Researcher: The target is a bacterial 4-hydroxy-4-methyl-2-oxoglutarate aldolase: MKTADLIDNHAEKLSLIHLPLRQFGTKTHFAGPVQTVKCFEDNTIVRAQLETPGEGRILVVDGGGSTRIALLGDMLAQLAIDNGWAGIVLNAAIRDSVEIADMDTLVFALATSPVKSAKEGWGKTECPIHIGGVEIIPGDWLYGDADGVLHSKVKLT

The starting design is an 82-residue minibinder: ESLEAIVRRILKRLYPDLTDEQFERIAEKVAEEIRENLGKISAEEAHARMIEIHRSILDEVNEDMVINFYDLLVDEVKRQAQ

Backbone model:
């Protein structure tokens, strides 16, 4: 179901993530429960989460809105695919955008940057995050397509 | 590592290009805020107060970035206290 149709029918339960997200990957839409990461210019915890079974979850990364460095490249995007993650949303930058555009996933990010992140273990997971004016906690639901990413506290199907 | 040192280390990642005067003013206010209010106010109130500290010194403030900064700073402070 398109995000436009979802919000028309369920406006009270949905919030738009107010970020200028760019879309990457060959998948055109996703829906799924959320796992969260909070970090700043360090992708250690992003990698750690993507190494676990995704089970159809969407990883949502609160990178503080920094676009100075990339938290995700093609190797981590492939790891997400291999481990069954439905997609990834980052208020941060990615790299390897041409490679990711051809991959069987859906990634939303603020920007691209060729600079790789630090790997010093700074960050946390399974925590509340705030991105684009929306608080998101693990187990909430996201619905995403070319028109945007919507948040709900419950599954709407 | 002292509270003041933790604050300065993390603030430097957030604002690498601040003048020394702006940086020290923010660092002092952030450390005092943590010292006085950590564990005594709600997370929502703490985020709002932290945003106001940054706005009092900086012309432009990204609220999502400040919230991210505060939460990561608090986690580091608590981690080192153990």
């Amino acid at each position: 179901m398109k995000t436009a149709d979802l919000i028309d029918n369920h406006a009270e339960k949905l919030s738009l993530i107010h970020l200028p997200l760019r879309q990457f990957g060959t998948k055109t839409h996703f829906a799924g429960p959320v796992q969260t990461v909070k970090c700043f210019e360090d992708n250690t915890i992003v990698r750690a989460q993507l190494e676990t079974p995704g089970e159809g979850r969407i990883l949502v990364v609160d990178g503080g809105g920094s676009t100075r460095i990339a938290l995700l490249g093609d190797m981590l995007a492939q790891l997400a695919i291999d481990n069954g993650w439905a997609g990834i949303v980052l208020n941060a930058a990615i790299r390897d955008s041409v490679e990711i555009a051809d991959m069987d996933t859906l990634v939303f990010a603020l920007a691209t940057s060729p600079v790789k992140s630090a790997k010093e273990g700074w960050g946390k997971t399974e925590c509340p995050i705030h991105i684009g004016g929306v608080e998101i906690i693990p187990g909430d639901w996201l619905y995403g397509d070319a028109d945007g990413v919507l948040h709900s506290k419950v599954k709407l199907t | 590592e002292s509270l003041e040192a933790i604050v300065r280390r993390i603030l430097k990642r957030l604002y690498p290009d601040l003048t020394d005067e702006q940086f020290e003013r923010i660092a002092e206010k952030v450390a005092e805020e943590i010292r006085e209010n950590l564990g005594k106010i709600s997370a929502e109130e703490a985020h709002a107060r932290m945003i106001e500290i940054h706005r009092s010194i900086l012309d432009e403030v990204n609220e999502d970035m400040v919230i991210n900064f505060y939460d990561l700073l608090v986690d580091e402070v608590k981690r080192q206290a153990q």

How does it sit?

Modeller: Every structure and binding outcome here is computed rather than measured. Binder helix 4 makes most of the contacts. Its D64 and I67 meet the target's H130 to G132 stretch, while its M65, N68 and L72 cover the surface around target C39, F40 and G64. Its D71 and D75 form salt bridges with target K38 and K124, respectively. From helix 1, I10 and R13 rest against target W122, R13 also pairs with target E120, and L14 touches target F40.

Researcher: Is M65->H good or bad for binding?

Modeller: Good, with a large predicted gain. In helix 4, methionine lies against target F40 and G64. Histidine keeps the F40 contact and hydrogen-bonds to the G64 backbone, so it plausibly helps by offering both a ring for packing and a polar group. Elsewhere, binder L14 reaches target W122, and binder R13 loses a backbone hydrogen bond to target R68. This mutant becomes the parent sequence.

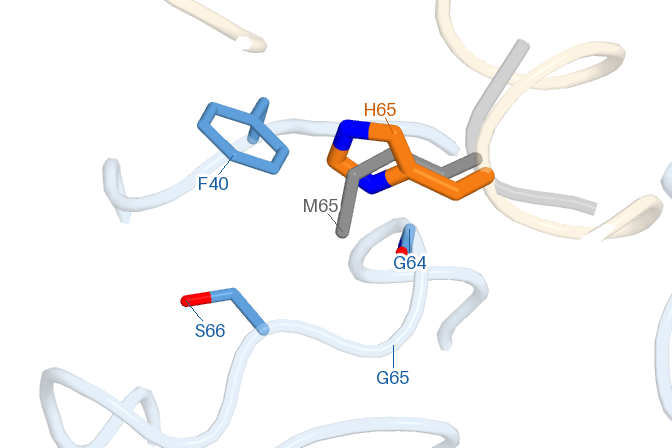
M65->H near target F40 and G64, with the old side chain gray, the new one orange and target residues blue. Throughout, dashed lines are the polar contacts of just the one model drawn; a bond that most other predictions lack is treated as absent in the text.

Researcher: Is binding preserved in the D75->Q mutant?

Modeller: No, it is predicted to be greatly reduced. The helix 4 aspartate pairs with target K124, and neutral glutamine cannot form that salt bridge. Lost charge is a likely cause, though the mutant has no reliable bound structure to inspect. D75 stays.

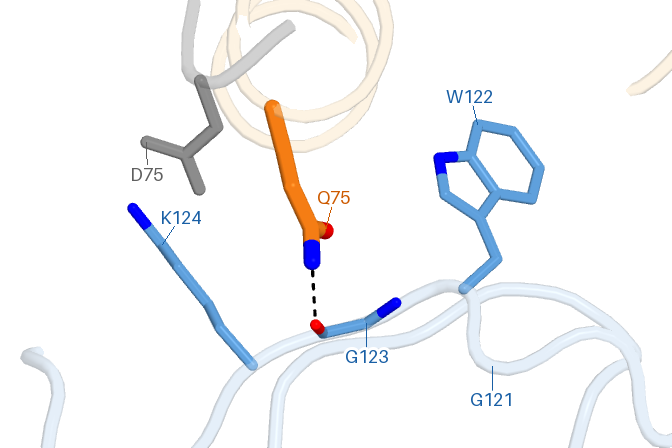
D75->Q beside target W122 and K124.

Researcher: Does N68->L retain less affinity than the parent sequence?

Modeller: No, it is predicted to hold more. The helix 4 asparagine hydrogen-bonds to target C39 and D62. Leucine gives up those bonds and nestles against target K38, F40, G63 and G64, suggesting that nonpolar packing is worth more here. Binder D64 also gains a hydrogen bond to target N91, and target K38 switches its salt bridge from binder D71 to D75. L68 is carried forward.

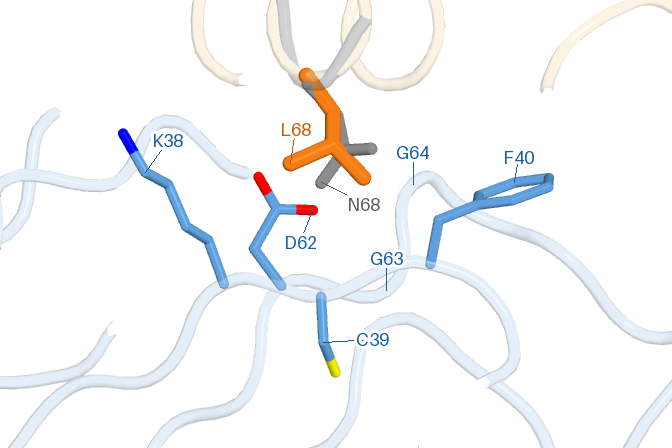
N68->L among target K38, F40, D62 and G64.

Researcher: Does H47->Y reduce the binder's affinity?

Modeller: No, it leaves the predicted affinity about as is. This helix 3 histidine leans on target H130. Tyrosine, also aromatic, keeps that contact and adds a hydrogen bond to the same residue, with no evident benefit. The parent sequence keeps H47.

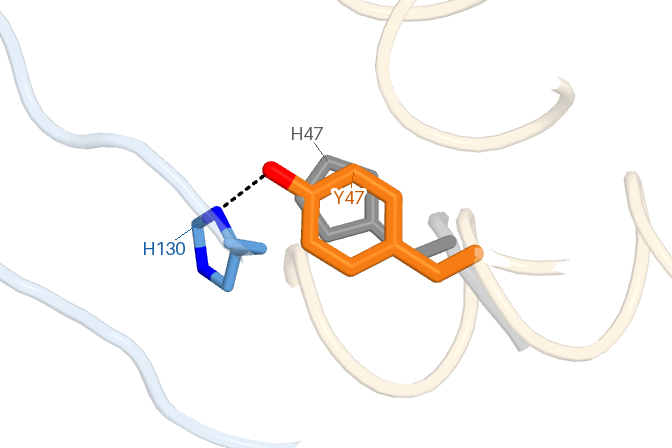
H47->Y beside target H130.

Researcher: Which direction does affinity move with H47->L?

Modeller: Sharply downward, in the prediction. The mutant cannot be placed on the target with confidence. Since histidine and tyrosine both serve, target H130 may prefer a flat ring with a polar group to a branched hydrocarbon. The mutation is dropped.

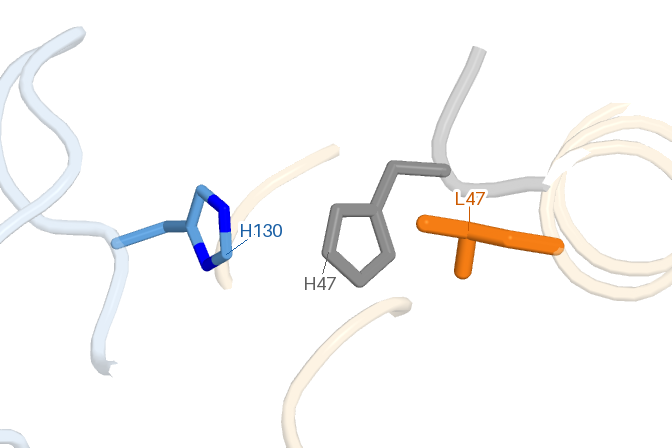
H47->L beside target H130.

Researcher: Is L72->S good or bad for binding?

Modeller: Bad, by a wide computed margin. Leucine reaches from helix 4 to target K38 and W122. Small, polar serine probably cannot cover the lysine's hydrocarbon stem or the tryptophan ring, although no dependable pose emerges to show this. L72 remains.

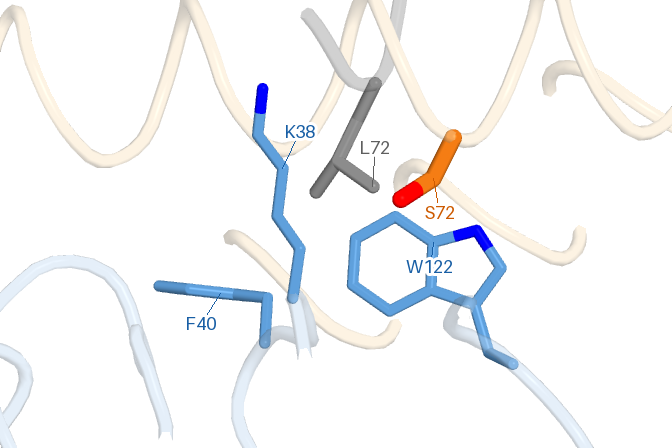
L72->S near target K38, F40 and W122.

Researcher: Is binding preserved with L14->F?

Modeller: Preserved and improved, according to the prediction. Both side chains extend from helix 1 to target F40 and W122, and the larger aromatic face may fit those rings better. Binder L68 also picks up contact with target D62, and binder L72 with target C39. F14 joins the parent sequence.

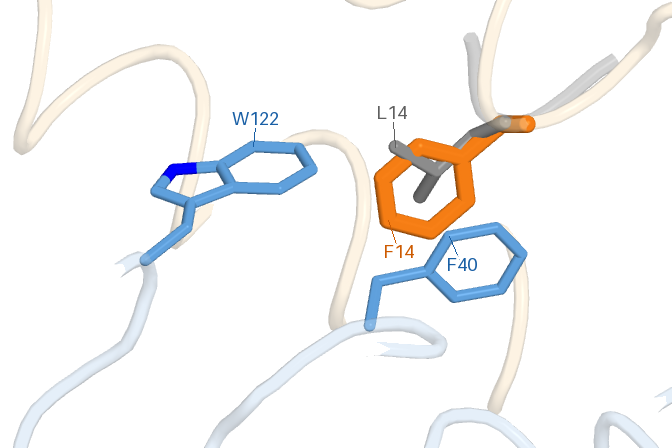
L14->F beside target F40 and W122.

Researcher: Does the P16->W mutant retain less affinity than that parent sequence?

Modeller: Yes, it is predicted to retain far less. Either residue in this binder loop touches target R68, so the contacts do not explain the loss. Proline's rigidity may shape the loop, or tryptophan may be too bulky. P16 stays.

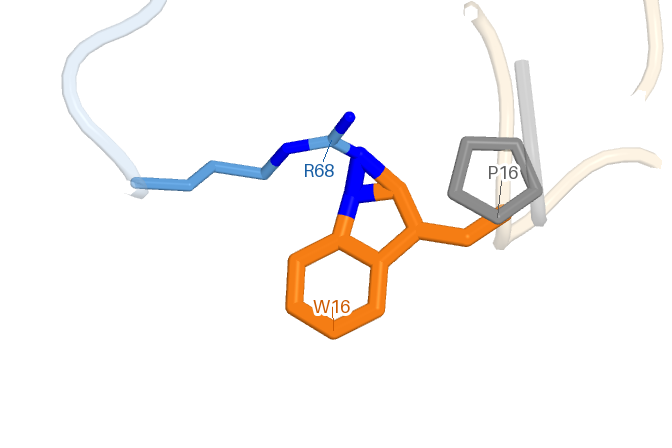
P16->W next to target R68.

Researcher: Does D64->A reduce affinity?

Modeller: Yes, the modelled affinity falls steeply. The helix 4 aspartate hydrogen-bonds to target N91 and the G132 backbone while resting against I131. Alanine's side chain can make neither bond, which may be why the mutant finds no convincing placement. It is set aside.

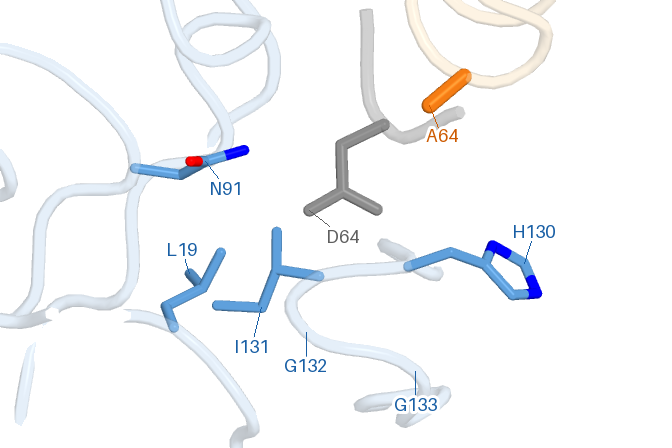
D64->A near target N91, I131 and G132.

Researcher: Which way does affinity move with R13->M?

Modeller: Downward, as computed. Methionine maintains the helix 1 contact with target W122 but loses arginine's salt bridge to target E120. Arginine seems to do two jobs, packing against the ring and supplying a positive charge, and it is retained.

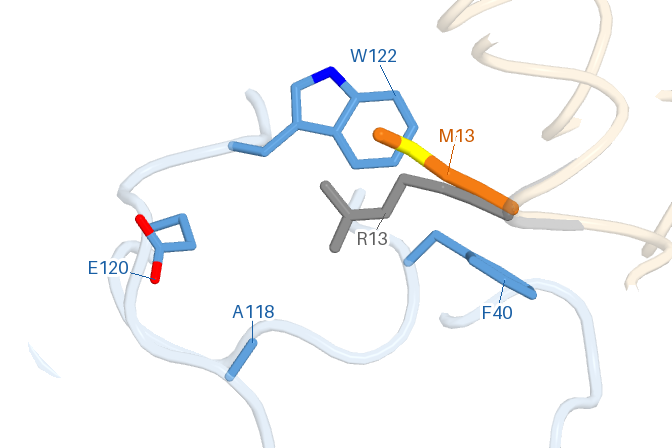
R13->M beside target E120 and W122.

Researcher: Good or bad for binding: D64->V?

Modeller: Bad, with a large predicted loss. Valine touches target K38 and G64 in place of aspartate's partners N91, I131 and G132. The binder also loses the contacts of R13, I67 and L68 with target E120, H130 and D62, respectively. Removing this polar anchor appears to loosen the wider interface, and D64 stays.

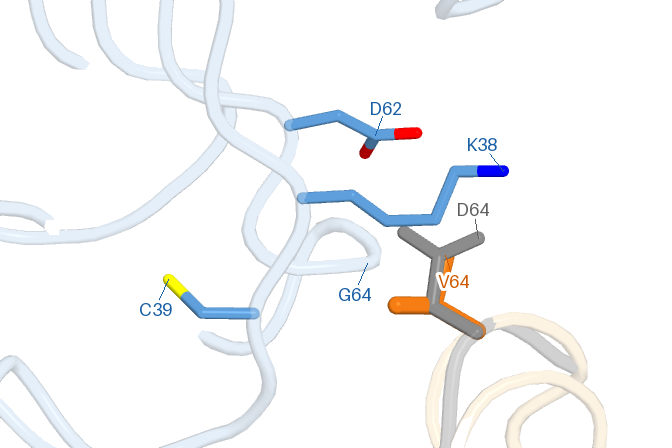
D64->V near target K38 and G64, with the old binder laid onto the new pose.

Researcher: Is binding preserved in the F14->Q mutant?

Modeller: No, predicted binding is reduced. Glutamine still reaches target F40 and W122, but a polar amide is presumably a poorer partner for their rings than phenylalanine. Binder L72 also loses touch with target C39. F14 is kept.

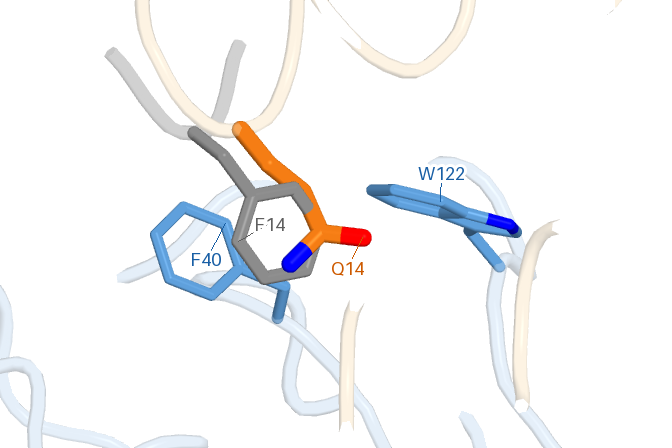
F14->Q beside target F40 and W122.

Researcher: Does D64->T retain less affinity than the parent sequence?

Modeller: Yes, much less is expected. Threonine keeps the hydrogen bond to target N91 but loses I131 and the G132 backbone, while binder I67 parts from target H130. Polarity alone seems insufficient without aspartate's reach or charge. The parent sequence is unchanged.

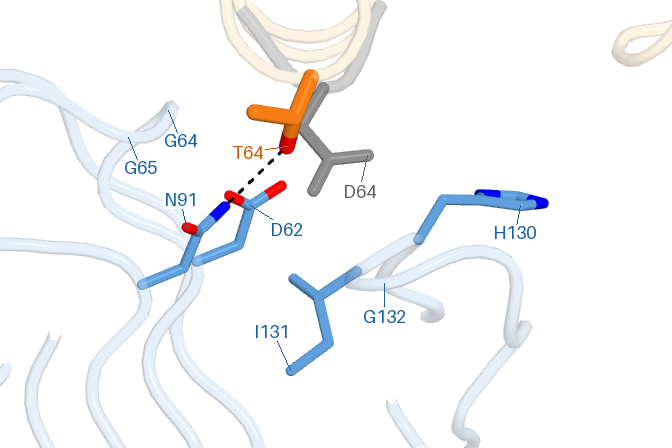
D64->T near target N91, H130, I131 and G132.

Researcher: Does D71->I reduce the binder's affinity?

Modeller: Yes, it greatly reduces the predicted affinity. In the parent sequence, this helix 4 aspartate only grazes target K38 and H130, whereas isoleucine sits against K38. Those contacts do not account for the drop, though a branched, greasy side chain may suit these polar neighbours poorly. D71 remains.

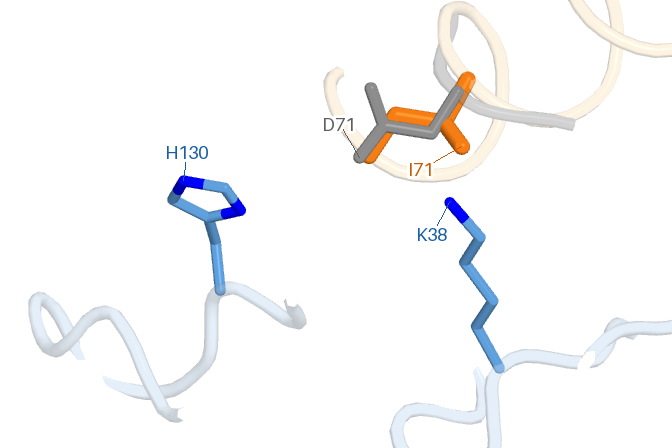
D71->I near target K38 and H130.

Researcher: Which direction does affinity move with H65->Y?

Modeller: Nowhere much; the prediction stays put. Like histidine, tyrosine contacts target F40. It bonds to target G64 backbone to backbone, touches target S66 and hydrogen-bonds to target R68. Binder L72 gains target F40, but binder F14 loses target W122, so gains and losses may cancel. H65 is retained.

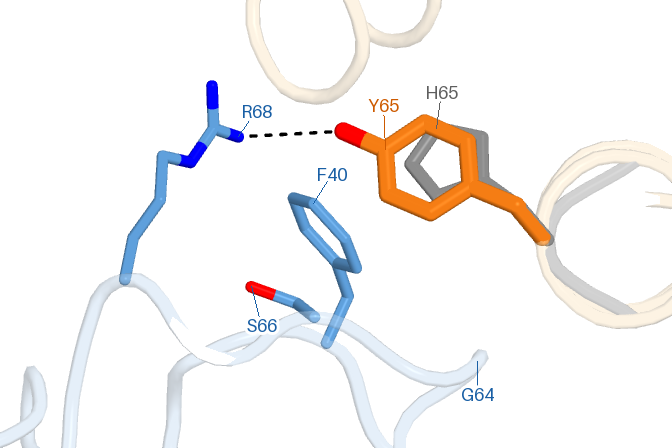
H65->Y among target F40, G64, S66 and R68.

Researcher: Is L68->M good or bad for binding?

Modeller: Bad, and the computed loss is large. Methionine covers nearly the same patch as leucine, exchanging target G63 for C39. However, binder L72 loses target K38 and C39, and binder D75 moves its salt bridge to target K124 as binder D71 takes over K38. The longer, flexible chain may disturb how helix 4 seats. L68 stays.

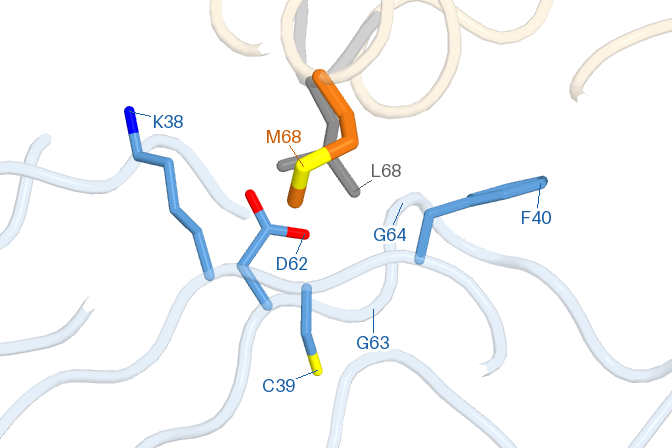
L68->M among target K38, C39, F40 and D62.

Researcher: Is binding preserved with F14->R?

Modeller: No, it is predicted to be much weaker. Arginine keeps target F40 but loses W122, and the binder shifts. Its H65, L68 and F69 gain contacts, but its D64 lets go of target N91, I131 and G132. A charge at the aromatic patch may thus unseat an anchor on another helix. The mutation is discarded.

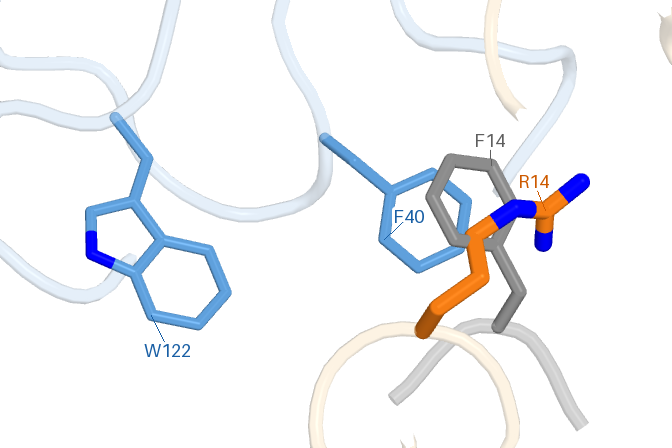
F14->R beside target F40 and W122.

Researcher: Does the D75->P mutant retain less affinity?

Modeller: Yes, far less in the prediction. Aspartate's salt bridge to target K38 disappears, and proline makes no lasting contact. Binder D71 pairs with K38 instead, apparently without compensating. Proline also lacks a backbone amide hydrogen and could distort helix 4. D75 is kept.

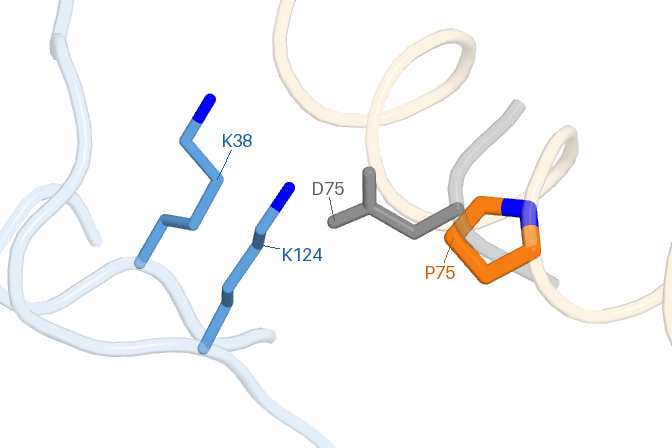
D75->P near target K38 and K124.

Researcher: Does D71->N reduce affinity?

Modeller: No, the modelled affinity is essentially unchanged. Asparagine skims target K38 and H130 just as aspartate does. Together with the isoleucine result, this suggests that a small polar side chain matters more here than charge. The parent sequence keeps D71.

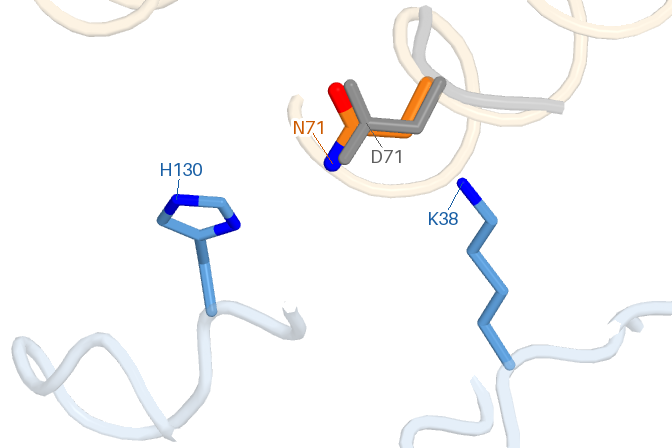
D71->N near target K38 and H130.

Researcher: Which design comes out best overall?

Modeller: The one carrying M65->H, N68->L and L14->F, which has a confidently modelled interface and is predicted to bind far better than the start: ESLEAIVRRILKRFYPDLTDEQFERIAEKVAEEIRENLGKISAEEAHARMIEIHRSILDEVNEDHVILFYDLLVDEVKRQAQ

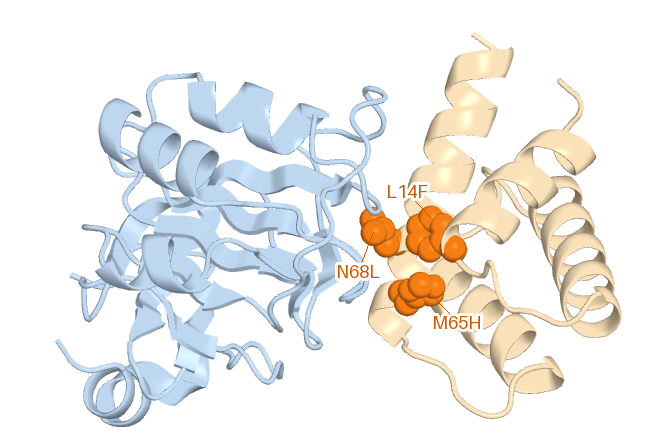
The whole final complex, with the target pale blue, the binder pale orange and binder F14, H65 and L68 as orange spheres.

Researcher: What does this target want from a binder?

Modeller: The predictions favor a hydrophobic centre, with binder F14, L68 and L72 covering the region of target K38, F40 and W122. Shape seems to matter, since even methionine fares badly at position 68. At binder positions 47 and 65 they favor a ring with a polar group, either histidine or tyrosine.

Around that centre, they favor specific polar anchors: binder D64 for target N91 and the G132 backbone, binder D75 for a target lysine, and binder R13 for target E120. Binder position 71 accepts aspartate or asparagine.

On the binder, the predictions argue against glutamine or arginine at 14, serine at 72, leucine at 47, isoleucine at 71, tryptophan in place of P16, and removing the charged side chains at 13, 64 or 75.